# Side-chain preferences at a minibinder interface with an MmcQ-like protein

A loop phenylalanine marks the binding site on this MmcQ-like protein from Actinomycetota, where it meets both helix 1 and helix 2 of a 94-residue minibinder. All structures and effects described here are computed predictions, with nothing measured in the laboratory.

Target sequence: MDADALIDYCLAKPGAYLDYPFGVDVAVVKVKAPTQSSGRIFAQVALIGGVPSATLSCDPATAVTYRQLYPGVVVRGYHCPPVQQPYFNTLPLAGDVPDDDIIELADIAYDVVVAKLPKYRQRELAEATGGTASTRP

Starting binder: PEEILLEIKNVLKEVLGNLAKKINEFIRKVLRLKEVIKMIKKTKKGSKKWKALVQEKMDLEDDIDADFTQPVQIISFIIHFLAEKYAELLKALQ

Computed backbone of the complex, before any changes:
């Protein structure tokens, strides 16, 4: 899957925005409710060993399932501290993982991070996008 | 090898700046949370001011949680980035 296509797919999600906390070479997609002062990371896209790769938030059970489906291809989160590595998968965007699985993992990443928000912020995200398109005039 | 060294310098300068900003925001929010908790104790329960302070407390608690985890991820990135660039430098010096 093309790296820019994945970034655009993630950015279409409610409250999603792009940031570069690790420098310009690592595109990071965060999600933020309108009342949040800073967002939470759900996706990262960078070259790892010269290969376009994604690091996606995940629940531990699904993360293990995908690492077993694609052994040696889907791995624990790269650039994550050891305690956080089980809650992220890193995978190449070079065709080793089907696009449908990458899209599913991106959807899961967004949903897992949004689910950690307090309910009032989850409602703010739903209201901000359900009323009008997020594109500003 | 000069390009690798320049890359290390530029990336670390940016990433350390981002780390410093995140730490400062975290500290500011923790200090404000301490004050908001004190103000809640001095405010009539159920009043308009009390409800606004309780909302600010909830906002700060979630924001602080988000701001705490990202500095740790930035530090982990720096460690992995340096390890990779050191290996590249060794290859370039062969």
């Amino acid at each position: 899957m093309d790296a820019d296509a994945l970034i655009d797919y993630c950015l279409a999600k409610p409250g999603a925005y792009l940031d570069y906390p690790f420098g310009v070479d690592v595109a990071v997609v965060k999600v933020k409710a309108p009342t949040q002062s800073s967002g939470r990371i759900f996706a990262q896209v960078a070259l790892i060993g010269g290969v376009p790769s994604a690091t996606l938030s995940c629940d531990p059970a699904t993360a293990v399932t995908y690492r077993q489906l694609y052994p040696g291809v889907v791995v624990r989160g790269y650039h994550c501290p050891p305690v956080q590595q089980p809650y992220f998968n890193t995978l190449p965007l070079a065709g080793d993982v089907p696009d449908d699985d990458i899209i599913e993992l991106a959807d899961i990443a967004y949903d897992v991070v949004v689910a950690k928000l307090p309910k009032y912020r989850q409602r703010e995200l739903a209201e901000a996008t359900g009323g009008t398109a997020s594109t500003r005039p | 090898p000069e390009e690798i060294l320049l890359e290390i310098k530029n990336v670390l300068k940016e990433v350390l700046g981002n780390l410093a900003k995140k730490i400062n925001e975290f500290i500011r929010k923790v200090l404000r949370l301490k004050e908001v908790i004190k103000m809640i104790k001095k405010t009539k329960k159920g009043s308009k001011k009390w409800k606004a302070l309780v909302q600010e407390k909830m906002d700060l608690e979630d924001d602080i949680d988000a701001d705490f985890t990202q500095p740790v991820q930035i530090i982990s990135f720096i460690i992995h980035f340096l390890a990779e660039k050191y290996a590249e430098l060794l290859k370039a010096l062969q």

Besides that phenylalanine, F22, the target offers the segment Y78–F88, a loop carrying S37 and S38, and the basic pair R40 and R121. Each binder mutant is made from, and compared with, the reference, meaning the best design so far.

## The F22 loop and its neighbors

Q73Y+H80Y, in helix 2, is predicted to stabilize the complex and becomes the reference. Q73 touches target F22 and hydrogen-bonds to Q84, whereas Y73 lies against F22, P81, Q84 and F88. Y80 keeps the contact with target H79 and adds a hydrogen bond to Q85. Broader aromatic packing plausibly helps, but neither substitution is tested alone.

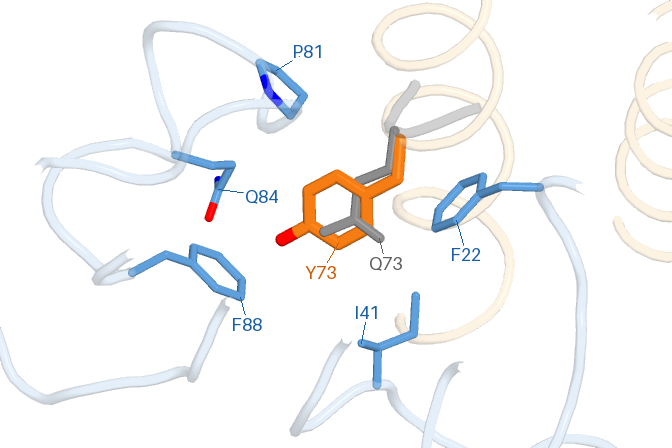
Q73Y beside target F22, P81, Q84 and F88, with the old side chain gray, the new one orange and target residues blue. Here and below, any dashes link polar atoms that lie close in one sampled model; the text counts only contacts that most of the models share.

E14W+N18M, in helix 1, is a far poorer predicted binder and is dropped. In the reference, E14 only grazes the target loop, while N18 hydrogen-bonds to the backbone of target P21. Methionine cannot replace that bond, and tryptophan may crowd the loop, but the mutant cannot be placed reliably on the target, so the cause is uncertain.

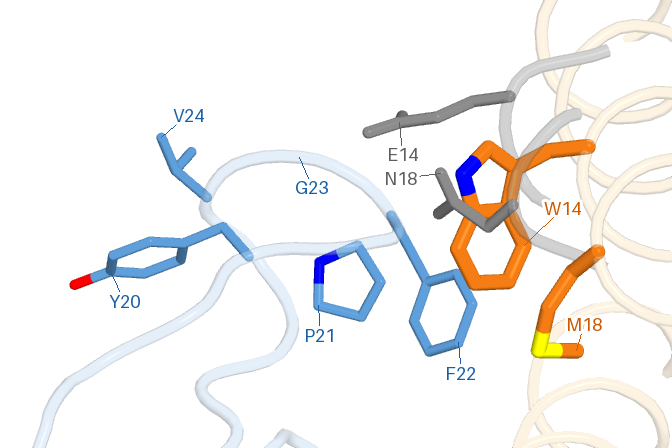
E14W+N18M with target residues Y20 through V24.

With Q70M, predicted affinity rises, and the substitution is carried forward. This helix 2 position trades hydrogen bonds to target K30 and the G39 backbone for contacts with P21, F22 and I41. A flexible, nonpolar side chain appears to suit that hydrophobic patch better than an amide.

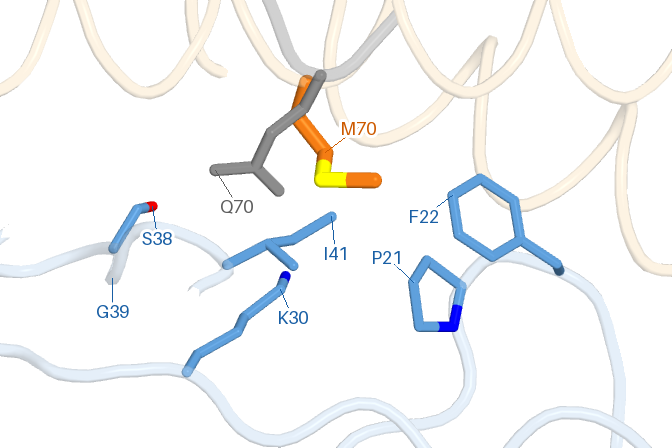
Q70M among target P21, F22, K30, G39 and I41.

## The arginine pair, serine loop and aromatic face

D63R is predicted to destabilize the complex severely and is discarded. On helix 2, D63 forms a salt bridge with target R121 and a hydrogen bond to S37; R63 merely brushes S37. The reversal probably replaces attraction to R121 with repulsion.

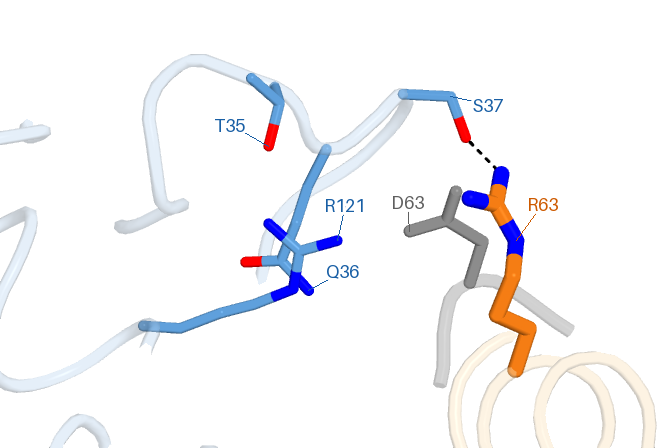
D63R near target Q36, S37 and R121.

Y73Q+Y80F underperforms in silico, so both tyrosines stay. Q73 retains target F22 but gives up P81, Q84 and F88. F80 still rests against target H79 but lacks the hydroxyl that bonds to Q85, and binder S76 and E84 also lose hydrogen bonds. The result supports the tyrosine pair without separating their contributions.

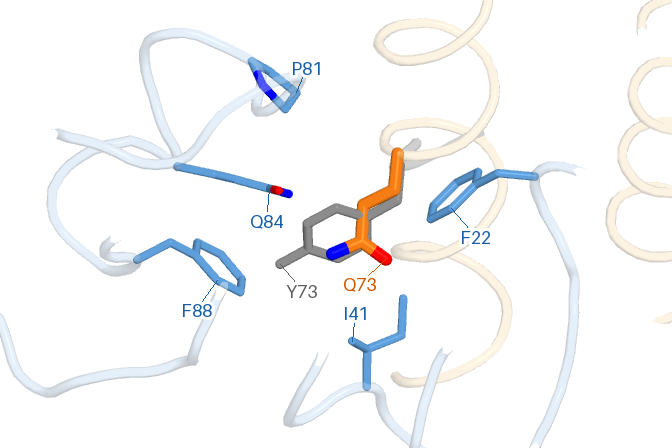
Y73Q with target F22, P81, Q84 and F88.

K29R, in helix 1, is predicted to be tolerated, with no advantage, and is not adopted. The lysine hydrogen-bonds to target S37, while the arginine only skims S37 and S38. That bond may matter little, or new contacts between binder D63 and target S37 may offset its loss.

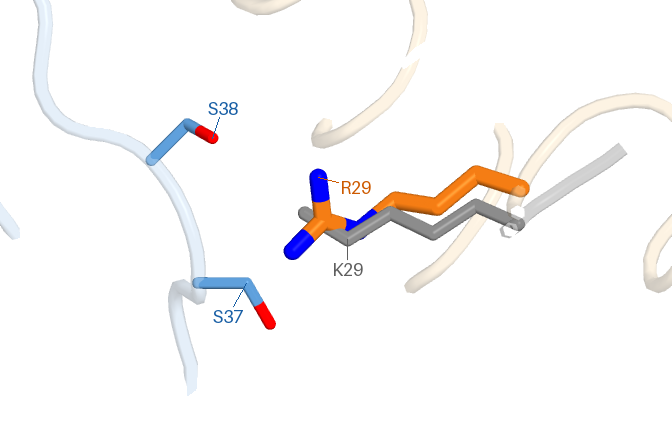
K29R next to target S37 and S38.

A52E leaves predicted affinity essentially unchanged, and the reference stands. Neither side chain at this helix 2 position engages the target steadily, which fits the neutral result.

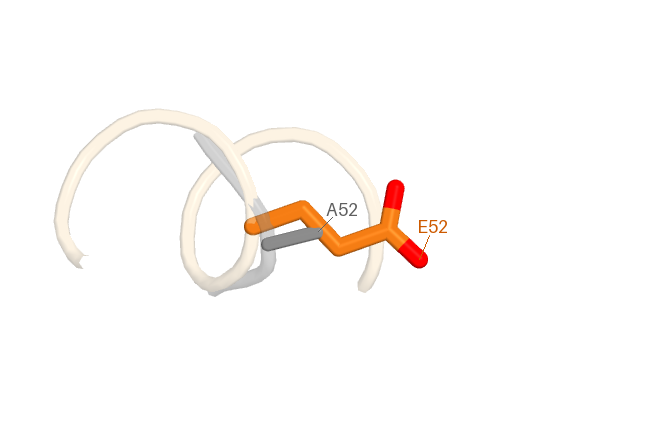
A52E, with no target residue close enough to be drawn.

Predicted affinity falls with D62E, which is set aside. D62, on helix 2, forms salt bridges with both target R40 and R121. The longer E62 keeps R121 and hydrogen-bonds to Q36 and Y120, but it loses R40, and binder D59 loses its bonds to Y120. Because the charge is conserved, its placement seems to matter.

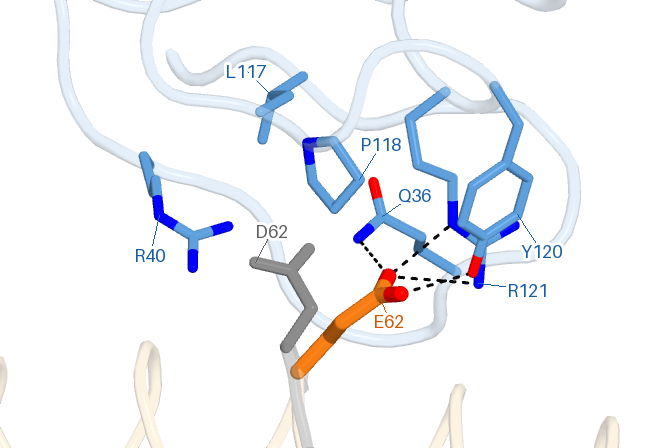
D62E among target Q36, R40, P118, Y120 and R121.

F77M+E84F, toward the end of helix 2, is predicted to be highly damaging and is not kept. M77 preserves the contact with target F22 and also reaches V26 and H79, while F84 makes no stable contact in place of the glutamate's hydrogen bonds to target Y78 and H79. Binder M70 also parts from target F22, and binder Y73 from target P81. Either substitution could underlie the decline.

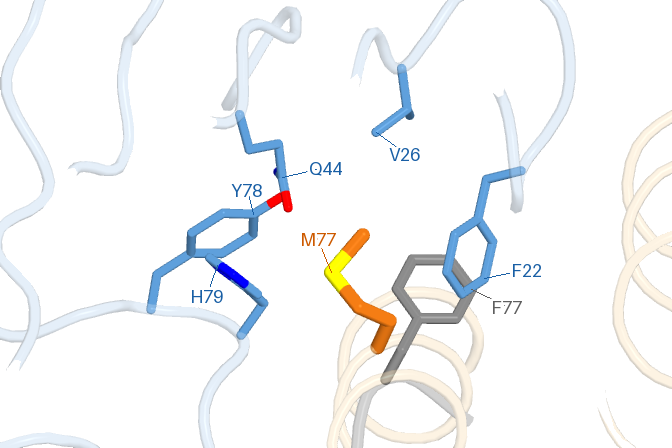
F77M beside target F22, V26, Y78 and H79.

## The middle of helix 2

P71I outperforms the reference in silico and replaces it. Neither residue contacts the target persistently, so direct interactions do not explain the gain. Proline disrupts helical hydrogen bonding, and removing it may let the helix seat better. Consistent with this, binder D63 and A66 gain contacts with target S37 and S38, respectively.

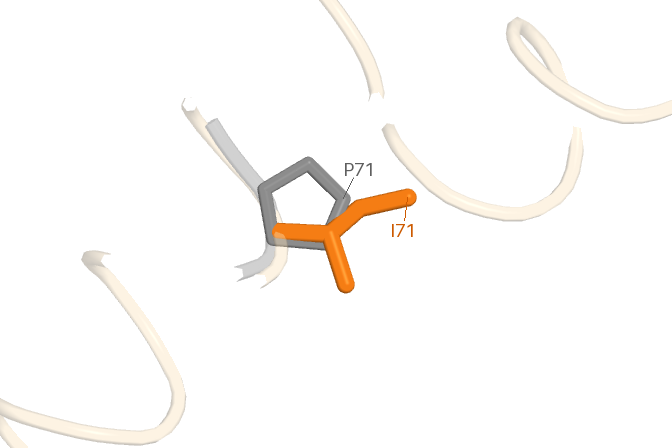
P71I, with no target residue near enough to show.

D62E+Y73W is predicted to be neutral overall and is not retained. E62 again loses the salt bridge to target R40, while W73 keeps the tyrosine's partners and adds target I41 and C80. Since D62E alone is unfavorable in the earlier reference, the larger ring may be compensating, although Y73W is not tested separately.

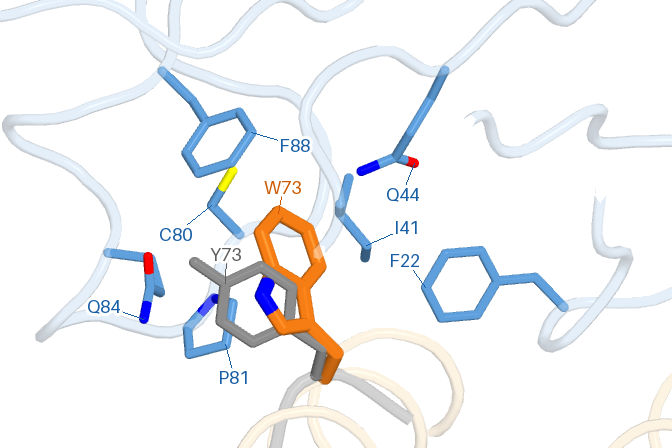
Y73W among target F22, I41, C80, P81, Q84 and F88.

## The helix 1 edge and the acidic patch

V11I+E14D makes little difference to predicted binding, and the reference is kept. Valine and isoleucine alike only graze target F22, and shortening E14 reduces its contact with target G23 to a glancing one. Both positions appear peripheral.

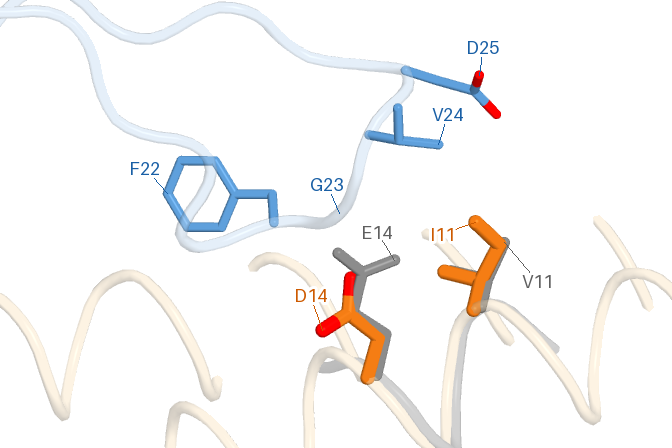
V11I+E14D alongside target F22, G23, V24 and D25.

E25A performs much like the reference in silico and is not carried forward. The glutamate only just reaches target S38, so the alanine, which has no lasting contact, probably gives up little.

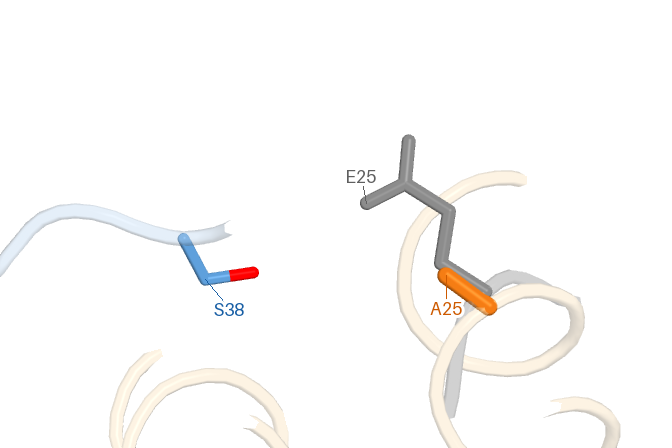
E25A near target S38.

D59E+D67A, in helix 2, is a poorer predicted binder, and both aspartates remain. D59 hydrogen-bonds to target Y120 and forms a salt bridge with R121, whereas E59 simply leans against R121. A67 cannot make the aspartate's hydrogen bond to target S38. The polar network appears weakened, though each substitution's share is unknown.

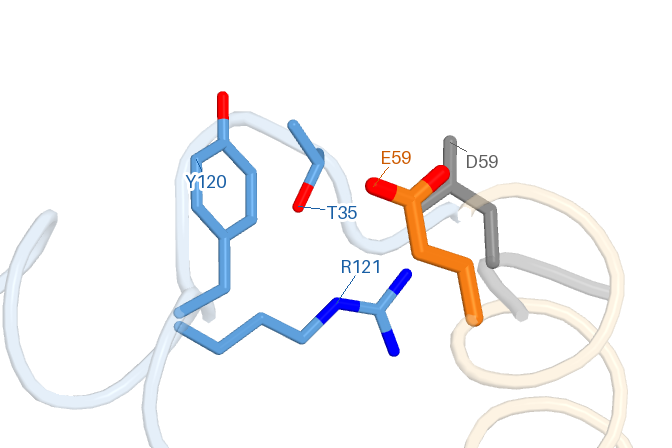
D59E with target T35, Y120 and R121.

E14Q is predicted to be tolerated but does not displace the reference. The glutamine keeps the contact with target G23, touches V24 and hydrogen-bonds to its backbone. The added contacts bring no evident benefit, suggesting that this edge position is indifferent between acid and amide.

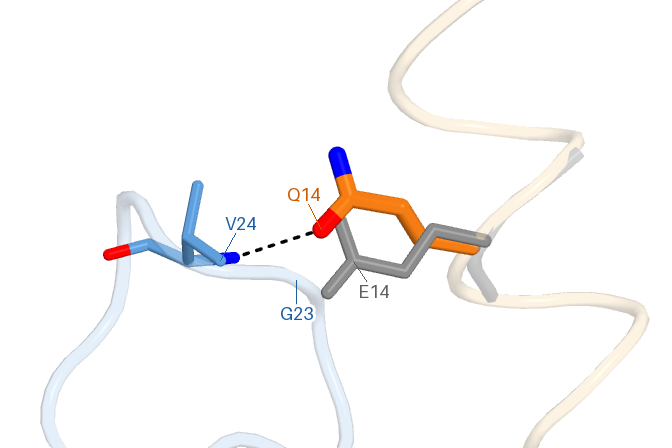
E14Q beside target G23 and V24.

With K29N+D62K, predicted affinity falls sharply, and the mutant is discarded. N29 loses the lysine's hydrogen bonds to target S37 and S38. K62 keeps a backbone hydrogen bond to target R40 and contact with P118, but forfeits the salt bridges to R40 and R121. Charge reversal beside these arginines is a plausible cause, although K29N may contribute.

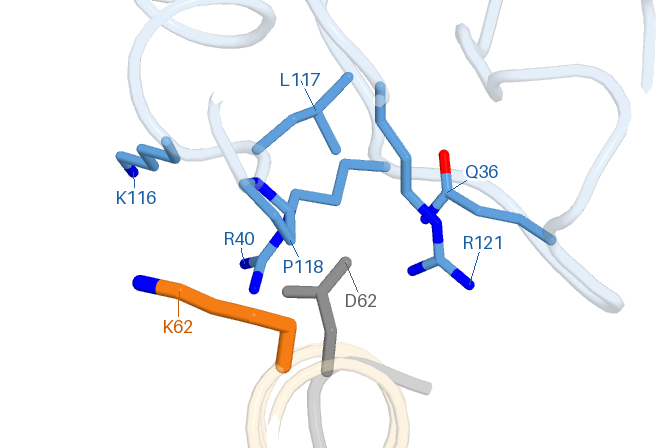
D62K among target Q36, R40, P118 and R121.

## The whole interface

The best design carries Q70M+P71I+Q73Y+H80Y. It is a far better predicted binder than the starting design, and its interface is modelled with confidence.

Final binder: PEEILLEIKNVLKEVLGNLAKKINEFIRKVLRLKEVIKMIKKTKKGSKKWKALVQEKMDLEDDIDADFTMIVYIISFIIYFLAEKYAELLKALQ

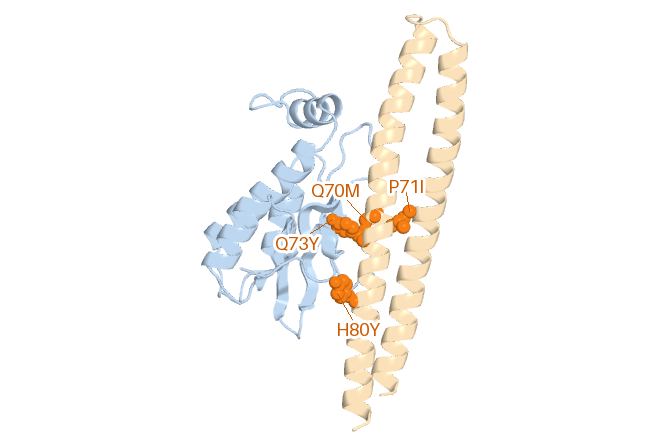
The final complex, with the target pale blue, the binder pale orange and side chains that differ from the start as orange spheres.

The predictions favor a binder whose helix 2 presents a hydrophobic face next to an acidic patch. Around target F22, I41 and P81, they favor methionine at binder position 70 and a large aromatic residue at 73. F77, Y80 and E84 extend this surface toward target H79, with the tyrosine and glutamate supplying hydrogen bonds, although none of these is tested alone. Aspartates at binder positions 59, 62, 63 and 67 suit the target's arginine pair and serine loop, and isoleucine is preferred to proline at 71.

The predictions disfavor positive charge facing target R40 and R121, and even lengthening binder D62 carries a cost. They also argue against jointly replacing binder E14 and N18 with bulky hydrophobic residues, or F77 and E84 with methionine and phenylalanine. Mild changes at binder positions 11, 14, 25, 29 and 52 are predicted to be tolerated but offer little gain.